# Designing a minibinder against stage III sporulation protein AG

The target is stage III sporulation protein AG from Clostridia, possibly a single domain of it.

Target sequence: MVAGLPVTRKNSKTAEDQNAEKTRLESRLEELLSNVEGVGEVEVIIMTGDEGNTENFSISGNNEVTGVLVAAQGAGSAVTVQNIQQAIMALFQIDANKIRIMKMK

Starting minibinder: QSSSEYEIIYKLITFLLDFLKSLKSGERKKAKFPMILSVKGNDPEKVRIQLKNAGLKFLRDILPPGGLSIDDFLVEVEIDEENKEVSMTIEKQ

Predicted complex (target, then binder):
């Protein structure tokens, strides 16, 4: 089936291209968050899918961020956890219940 | 050609990092960074305000104040609806 459904998503990116973009974004976000006082080393996993809430933030594709997992060295501090959470909410415009922050060590 | 959610967020993060590196070098800079953003079926003015507030929140509230003095910064966001473009300009007062 070559033309039965809307073509905007297929004309935009393949799944492999979107995974590469996601990985690039994860690395850049790790760099940004590591500059926040109290965070230390950090790893980020960005989750995408087709069942996410579409009312918050939608860019020209049908892929959207449905969750963000953050492991941070400084996540033993409640202040640091709140700062990371607020940063993710500001960047992705997603609710706090889609953000999971845990201590790396 | 078409922008994805990742690319727009990536450009915003890169813009913030570039601005931080500029301040860490001790230089004062005026920077203007165009962003391309697709506005989903809504009021472009609300998008402008949301992007401006996100930039201000990072510069003033979230990034470390001890290594960064940002109280005098102006953040302006302009939307070009005809070209589906958004530009963000940060200027130190």
């Amino acid at each position: 089936m070559v033309a039965g459904l809307p073509v905007t998503r297929k004309n935009s990116k393949t799944a492999e291209d979107q995974n590469a973009e996601k990985t690039r974004l994860e690395s850049r976000l790790e760099e940004l968050l590591s500059n926040v006082e109290g965070v230390g080393e950090v790893e980020v996993i960005i989750m995408t899918g087709d069942e996410g809430n579409t009312e918050n933030f939608s860019i020209s594709g049908n892929n959207e961020v449905t969750g963000v997992l953050v492991a941070a060295q400084g996540a033993g501090s409640a202040v640091t956890v709140q700062n990371i959470q607020q940063a993710i909410m500001a960047l992705f415009q997603i609710d706090a219940n889609k953000i999971r922050i845990m201590k790396m060590k | 050609q078409s922008s994805s959610e990742y690319e727009i967020i990536y450009k915003l993060i890169t813009f913030l990092l570039d601005f931080l590196k500029s301040l860490k070098s001790g230089e004062r800079k005026k920077a203007k960074f165009p962003m391309i953003l697709s506005v989903k079926g809504n009021d472009p003015e609300k998008v402008r305000i949301q992007l401006k507030n996100a930039g201000l929140k990072f510069l003033r509230d979230i990034l470390p104040p001890g290594g960064l003095s940002i109280d005098d910064f102006l953040v302006e966001v302009e939307i070009d609806e005809e070209n589906k473009e958004v530009s963000m300009t940060i200027e130190k007062q």

All structures and binding effects described here are computed rather than measured, and the predictions may be mistaken.

## 1. Positions 3, 24 and 58

The first variant changes serine 3 to histidine, lysine 24 to arginine and phenylalanine 58 to tyrosine. It ranks far worse than the starting design, which remains the baseline, the design each new variant is built on and compared with.

In the baseline, binder Ser3 has no lasting contact, Lys24 hydrogen-bonds to the target's Asn35, and Phe58 rests against the target's Leu32, Ala87 and Leu91. The variant has no reliably predicted binding mode. A tyrosine hydroxyl may be costly among such nonpolar neighbours, but the three effects cannot be separated.

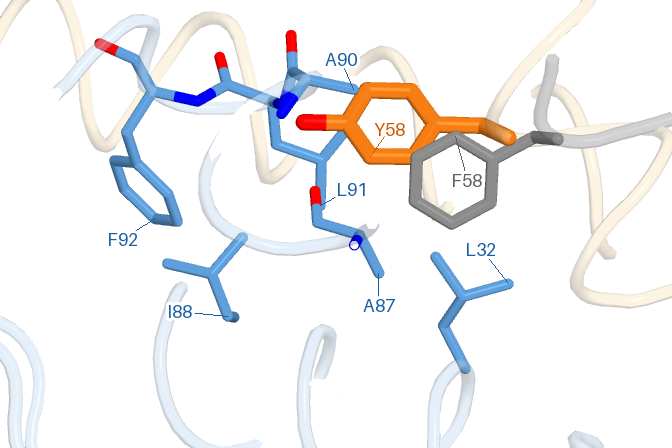
Phenylalanine 58 to tyrosine, overlaid on the baseline pose near target Leu32, Ala87 and Leu91, with the old side chain gray, the new one orange and target residues blue. Each close-up shows one of several predicted models, with close polar atoms joined by dashes; the text counts only contacts that most of the models share.

## 2. Position 14

Replacing threonine 14 with asparagine is strongly favored by the calculation, and this variant becomes the baseline.

Both side chains, on the binder's first helix, hydrogen-bond to the target's Arg28, while binder Leu17 loses its contact with that arginine. The contacts alone do not explain so large a gain. Possibly the amide oxygen of asparagine is better placed than the threonine hydroxyl to accept the bond.

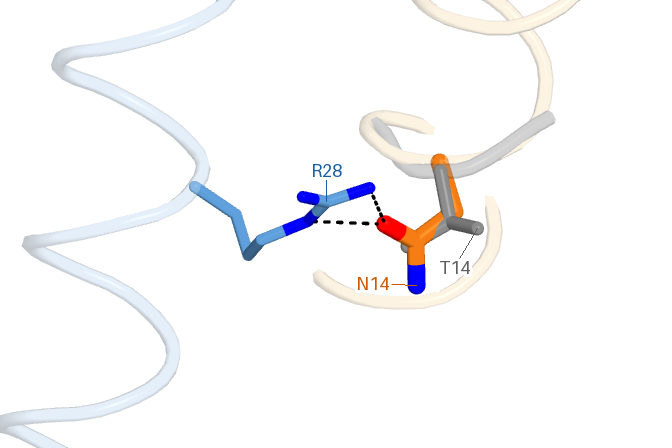
Threonine 14 to asparagine beside target Arg28.

## 3. Position 5

With glutamate 5 changed to arginine, the design ranks far worse, and the replacement is dropped.

Binder Glu5, early in the first helix, only grazes the target's Asn63, Glu64, Val65 and Phe92, yet with arginine the complex cannot be modelled with confidence. Such light contacts offer little explanation. A positive charge near the start of a helix opposes the helix dipole, which may contribute.

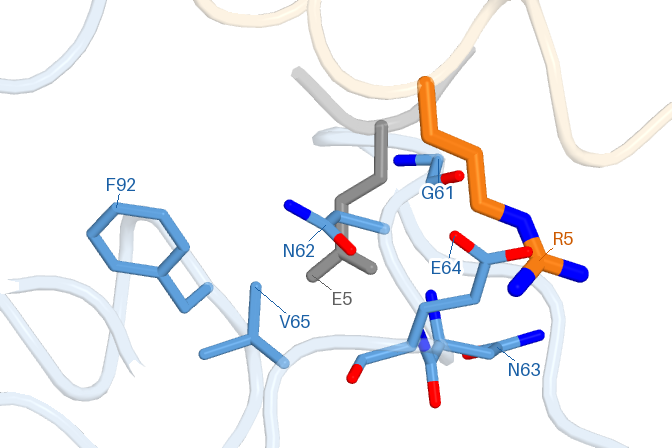
Glutamate 5 to arginine near target Asn63, Glu64, Val65 and Phe92.

## 4. Position 58

Phenylalanine 58 to alanine is heavily disfavored, so the baseline stands.

From the binder's second helix, the ring reaches the target's Leu32 on one helix and Ala87 and Leu91 on another. No dependable pose is found without it. A methyl group probably leaves too much of this hydrophobic space empty.

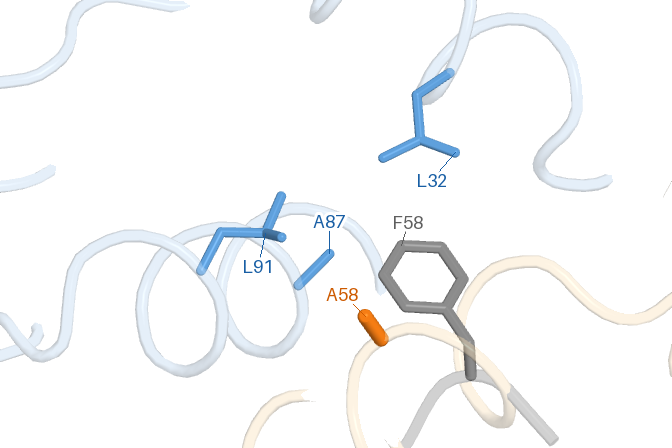
Phenylalanine 58 to alanine with target Leu32, Ala87 and Leu91.

## 5. Positions 14, 50 and 65

This variant combines asparagine 14 to glutamine, glutamine 50 to histidine and proline 65 to histidine. It ranks much worse and is set aside.

In the baseline, binder Asn14 bonds to target Arg28, and binder Gln50 hydrogen-bonds to the backbone of target Leu91 while lying against Gln93. Pro65, in a binder loop, touches target Glu37. The variant's placement is uncertain. Both hydrogen bonds depend on reach and direction and could be disturbed, but no one replacement can be blamed.

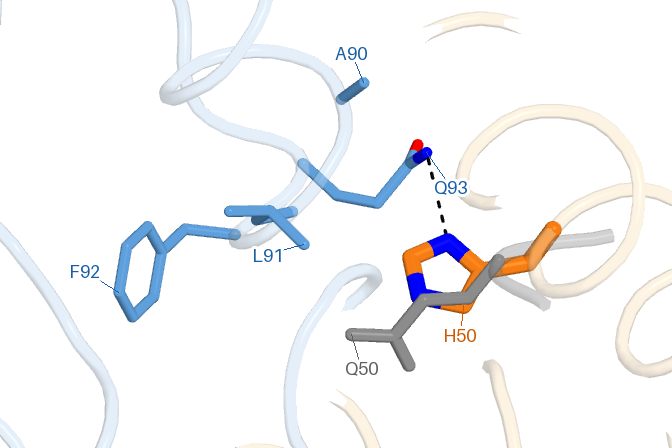
Glutamine 50 to histidine beside target Ala90, Leu91, Phe92 and Gln93.

## 6. Position 9

The calculation strongly disfavors isoleucine 9 to arginine, leaving the baseline unchanged.

Ile9, on the binder's first helix, nestles against the target's Leu25 and Phe92. The arginine variant yields no trustworthy complex. The likely reason is that a charged group would have to shed water among side chains that cannot hydrogen-bond to it.

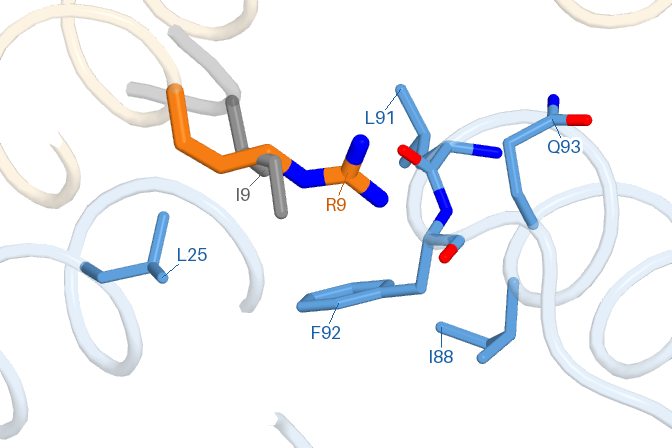
Isoleucine 9 to arginine, overlaid on the baseline pose near target Leu25, Leu91 and Phe92.

## 7. Positions 9, 10 and 14

Isoleucine 9 to valine, tyrosine 10 to valine and asparagine 14 to tyrosine together rank far worse. None is kept.

Along the binder's first helix, Ile9 meets target Leu25 and Phe92, Tyr10 covers target Arg24, Leu25 and Arg28, and Asn14 bonds to Arg28. The variant has no well-defined pose. The valines remove packing surface and the new tyrosine puts a large ring in place of a small amide, any of which could matter.

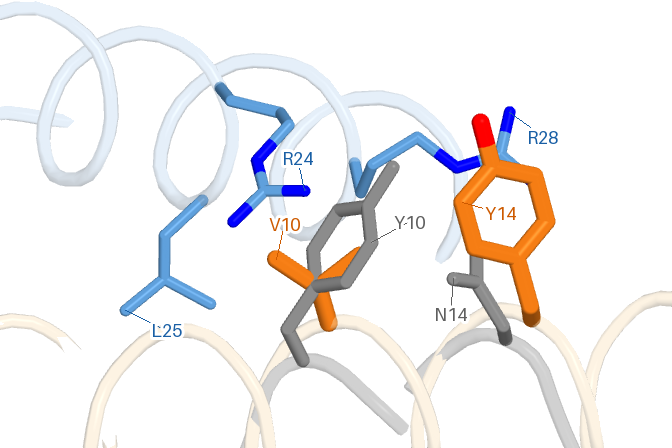
Tyrosine 10 to valine and asparagine 14 to tyrosine, overlaid on the baseline pose by target Arg24, Leu25 and Arg28.

## 8. Position 58

When phenylalanine 58 becomes leucine, the variant ranks worse, and phenylalanine is retained.

Leucine still touches the target's Ala87 and Leu91 and adds Ala90, but it no longer reaches Leu32, and the binder shifts. Binder Ile62 moves against target Leu32 as binder Leu16 leaves it. The hydrogen bonds from binder Lys24 to target Asn35 and from binder Gln50 to the target's Leu91 backbone both disappear. Leucine seems to preserve more than alanine does, yet to be too small to span the two target helices.

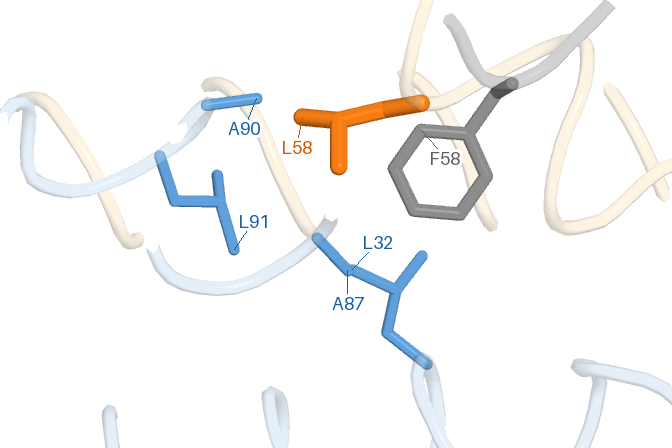
Phenylalanine 58 to leucine among target Leu32, Ala87, Ala90 and Leu91.

## 9. Position 62

Changing isoleucine 62 to leucine ranks better and gives a new baseline, which also carries Asn14.

On the binder's second helix, isoleucine contacts the target's Val36 and Ala87. Leucine keeps these and also reaches Asn83. The two residues have the same size and nonpolar character, so the gain plausibly comes from shape: leucine branches farther from the backbone, and it also suits a helix better.

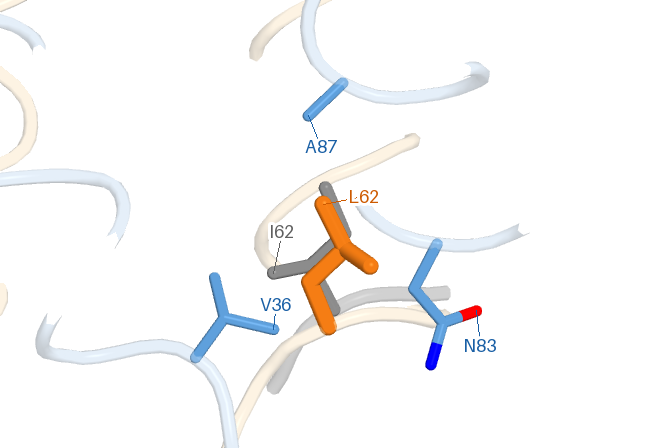
Isoleucine 62 to leucine with target Val36, Asn83 and Ala87.

## 10. Positions 13, 41 and 50

Here the replacements are isoleucine 13 to valine, glycine 41 to glutamate and glutamine 50 to glutamate. The combination is strongly disfavored and is not carried forward.

In the baseline, binder Ile13 sits against the target's Arg28, Leu29, Leu32 and Leu91, Gly41 lies in a loop without stable target contact, and Gln50 bonds to the target's Leu91 backbone. No convincing pose emerges for the variant. Reduced packing, a less flexible loop and a lost hydrogen-bond donor are all possible causes.

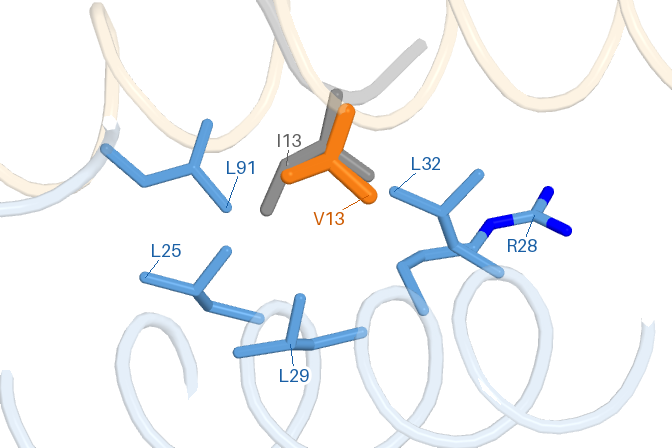
Isoleucine 13 to valine near target Arg28, Leu29, Leu32 and Leu91.

## 11. Position 58

Phenylalanine 58 to tryptophan ranks far worse, and the baseline holds.

The contacts of the phenyl ring with target Leu32, Ala87 and Leu91 give way to an arrangement the calculation cannot settle. Tryptophan is aromatic too, but bulkier and with a polar NH. Taken with alanine and leucine, it suggests a site closely matched to phenylalanine in size and shape.

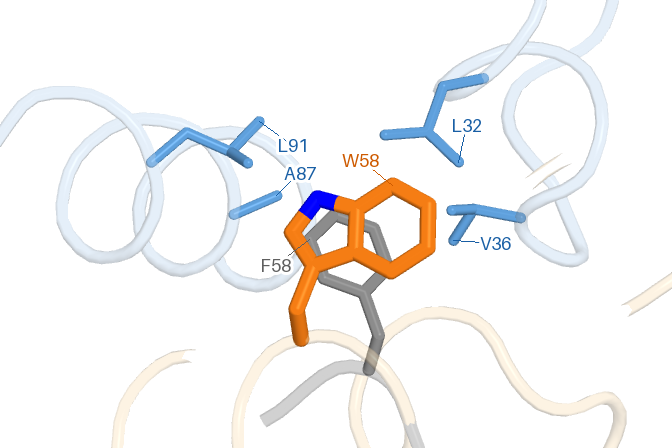
Phenylalanine 58 to tryptophan, overlaid on the baseline pose near target Leu32, Val36, Ala87 and Leu91.

## 12. Positions 5, 51 and 58

A variant with glutamate 5 to glutamine, leucine 51 to phenylalanine and phenylalanine 58 to tryptophan is heavily disfavored and discarded.

Binder Glu5 only brushes target residues 63 to 65, and binder Leu51 has no consistent target contact, whereas Phe58 is central to the interface. The variant cannot be placed reliably. Tryptophan had this effect alone, so the result says little about its companions.

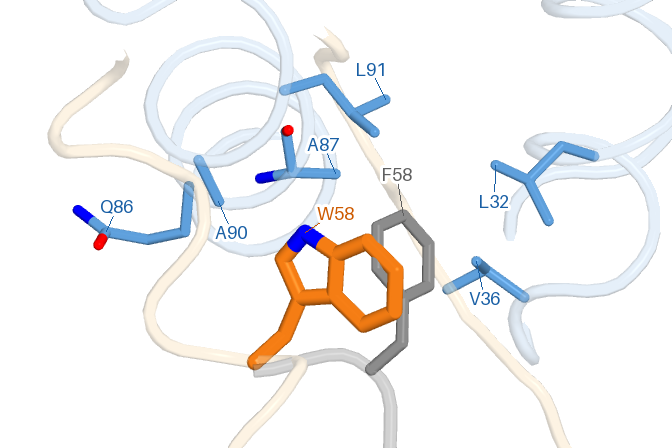
Phenylalanine 58 to tryptophan, overlaid on the baseline pose with target Leu32, Ala87, Ala90 and Leu91.

## 13. Positions 1, 6 and 9

Glutamine 1 to serine, tyrosine 6 to isoleucine and isoleucine 9 to proline produce a design that ranks much worse. The baseline is unchanged.

Binder Gln1 hardly meets target Asn63, but Tyr6 lies across the target's Glu21, Lys22, Leu25 and Thr48, and Ile9 adjoins target Leu25 and Phe92. The variant's pose is unresolved. Proline lacks the backbone NH that a helix needs and is a natural suspect, although losing the tyrosine ring may also count.

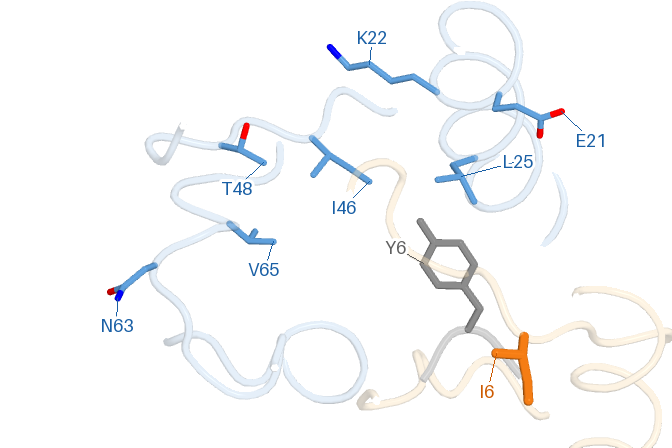
Tyrosine 6 to isoleucine near target Glu21, Lys22, Leu25 and Thr48.

## 14. Position 50

On its own, glutamine 50 to glutamate ranks far worse, so glutamine stays.

The new side chain, on the binder's second helix, still lies against target Gln93, but the hydrogen bond to the target's Leu91 backbone is gone. A bond gained between binder Ser4 and target Glu21 does not compensate. Glutamine can donate a hydrogen to a backbone carbonyl, while the similarly shaped glutamate cannot, which probably explains the loss. This replacement could also be enough to account for variant 10.

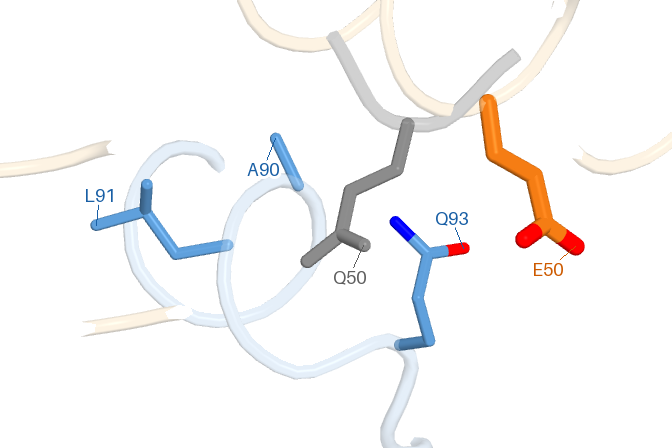
Glutamine 50 to glutamate beside target Ala90, Leu91 and Gln93.

## 15. Position 54

The calculation strongly disfavors alanine 54 to glycine, and the replacement is not adopted.

The methyl group of binder Ala54 touches the target's Ala90, and with glycine no secure binding mode is predicted. Glycine removes that contact and also tends to loosen helices. It may therefore unsettle the stretch of the binder's second helix that presents Gln50 and Phe58.

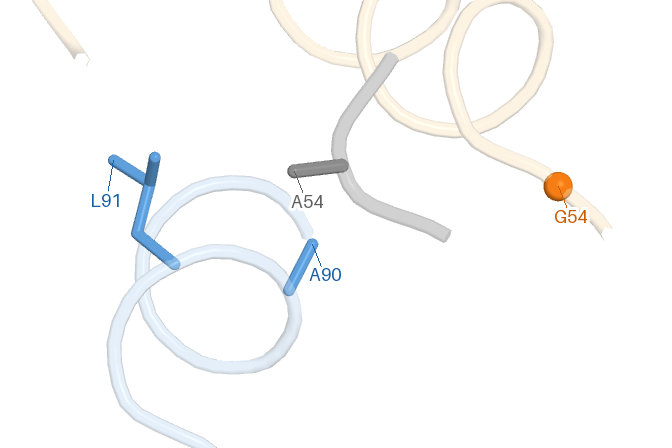
Alanine 54 to glycine, overlaid on the baseline pose by target Ala90 and Leu91.

## 16. Position 14

Exchanging asparagine 14 for leucine ranks far worse, and the baseline keeps its asparagine.

Leucine is close in size but cannot hydrogen-bond to the target's Arg28, and the predicted pose becomes unreliable. This points to a need for a polar partner. Polarity alone seems insufficient, since threonine ranks well below asparagine; glutamine and tyrosine appeared only in disfavored combinations.

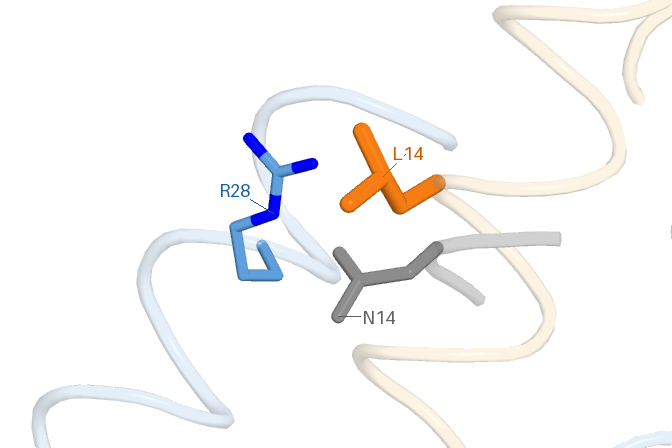
Asparagine 14 to leucine, overlaid on the baseline pose next to target Arg28.

## 17. Position 62

With leucine 62 replaced by histidine, the variant is strongly disfavored and is dropped.

Binder Leu62 fits against the target's Val36, Asn83 and Ala87, whereas histidine leaves the complex poorly defined. A flat, polar ring presumably suits this largely nonpolar patch less well than either leucine or isoleucine.

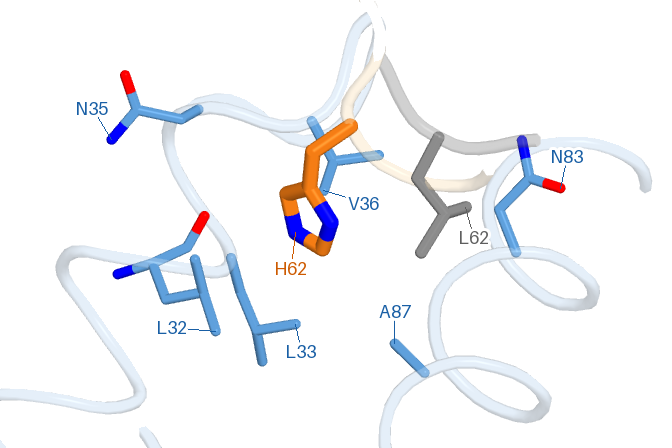
Leucine 62 to histidine, overlaid on the baseline pose near target Val36, Asn83 and Ala87.

## 18. Position 10

Tyrosine 10 to asparagine ranks much worse, leaving the baseline in place.

The binder's tyrosine ring covers the target's Arg24, Leu25 and Arg28, while asparagine only skims Leu25 and Arg28. A broad aromatic face can lie along both leucine and arginine side chains, and a short amide apparently offers too little surface. The residue that suits target Arg28 from position 14 thus does poorly one helical turn away.

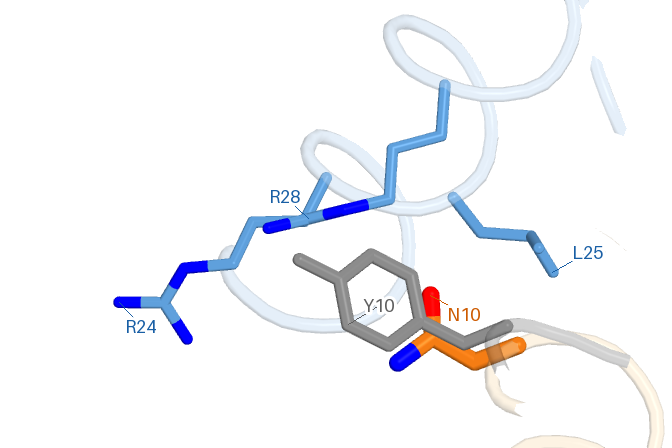
Tyrosine 10 to asparagine with target Arg24, Leu25 and Arg28.

## 19. Positions 5, 13 and 61

This variant changes glutamate 5 to glutamine, isoleucine 13 to valine and aspartate 61 to leucine. It ranks better and becomes the baseline.

Binder Asp61 had no persistent contact, but Leu61 settles against the target's Val36, Asn83 and Ile84. Its neighbour Leu62 leaves target Val36, Asn83 and Ala87 and now lies by Leu32 and Asn35. Binder Val13 keeps target Arg28, Leu29 and Leu32 but gives up Leu91, which binder Ile9 and Ala54 now reach. Binder Leu17 regains target Arg28, and binder Gln5 grazes target Gln93 instead of residues 63 to 65.

The added nonpolar surface at position 61 is an attractive explanation, but no variant isolates it. Gln5 and Val13, both seen earlier in disfavored combinations, are at least tolerated in this setting.

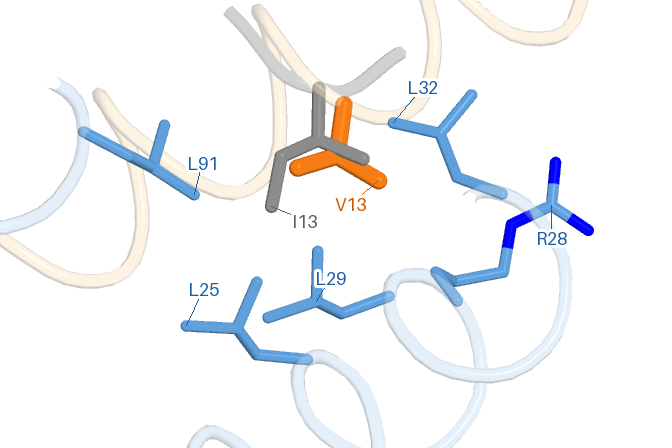
Isoleucine 13 to valine among target Arg28, Leu29, Leu32 and Leu91.

## What the predictions favor for this target

Variant 19 is the best design overall. It ranks far better than the start, and its interface is predicted with confidence. It carries five replacements: glutamate 5 to glutamine, isoleucine 13 to valine, threonine 14 to asparagine, aspartate 61 to leucine and isoleucine 62 to leucine.

Final sequence: QSSSQYEIIYKLVNFLLDFLKSLKSGERKKAKFPMILSVKGNDPEKVRIQLKNAGLKFLRLLLPPGGLSIDDFLVEVEIDEENKEVSMTIEKQ

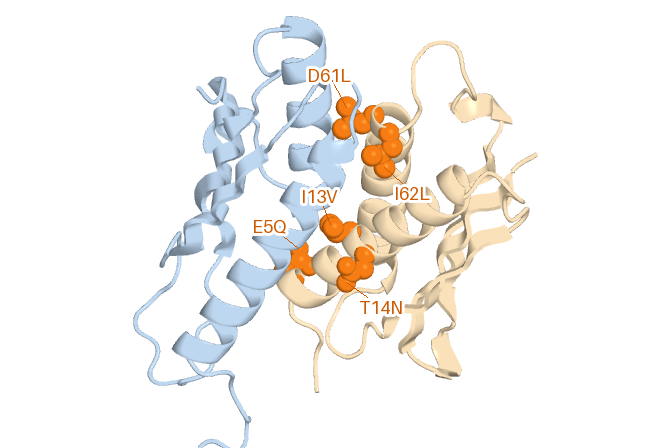
The final complex, with the target pale blue, the binder pale orange and the side chains that differ from the start as orange spheres.

The predictions favor two binder helices covering the target's hydrophobic surface around Leu25, Leu29, Leu32, Ala87, Leu91 and Phe92. On the first helix, they favor a nonpolar residue such as isoleucine at 9 and an aromatic ring at 10, with valine acceptable at 13 in the final context. On the second, they favor alanine over glycine at 54, phenylalanine at 58 and leucine at 62, with leucine at 61 supported only as part of a combination. Binder Tyr6, Leu12, Leu16, Leu17, Leu20 and Lys57 add to the modelled packing but are not tested individually.

Around this core, the calculation prefers specific polar partners: asparagine at binder position 14 for target Arg28, and glutamine at 50 for the target's Leu91 backbone. Binder Lys24 also keeps its bond to target Asn35, though its contribution is not isolated.

The replacements to avoid, by these predictions, are arginine at binder position 5 or 9, a small polar residue at 10, a purely nonpolar one at 14, an acid at 50, glycine at 54, histidine at 62, and side chains smaller or bulkier than phenylalanine at 58.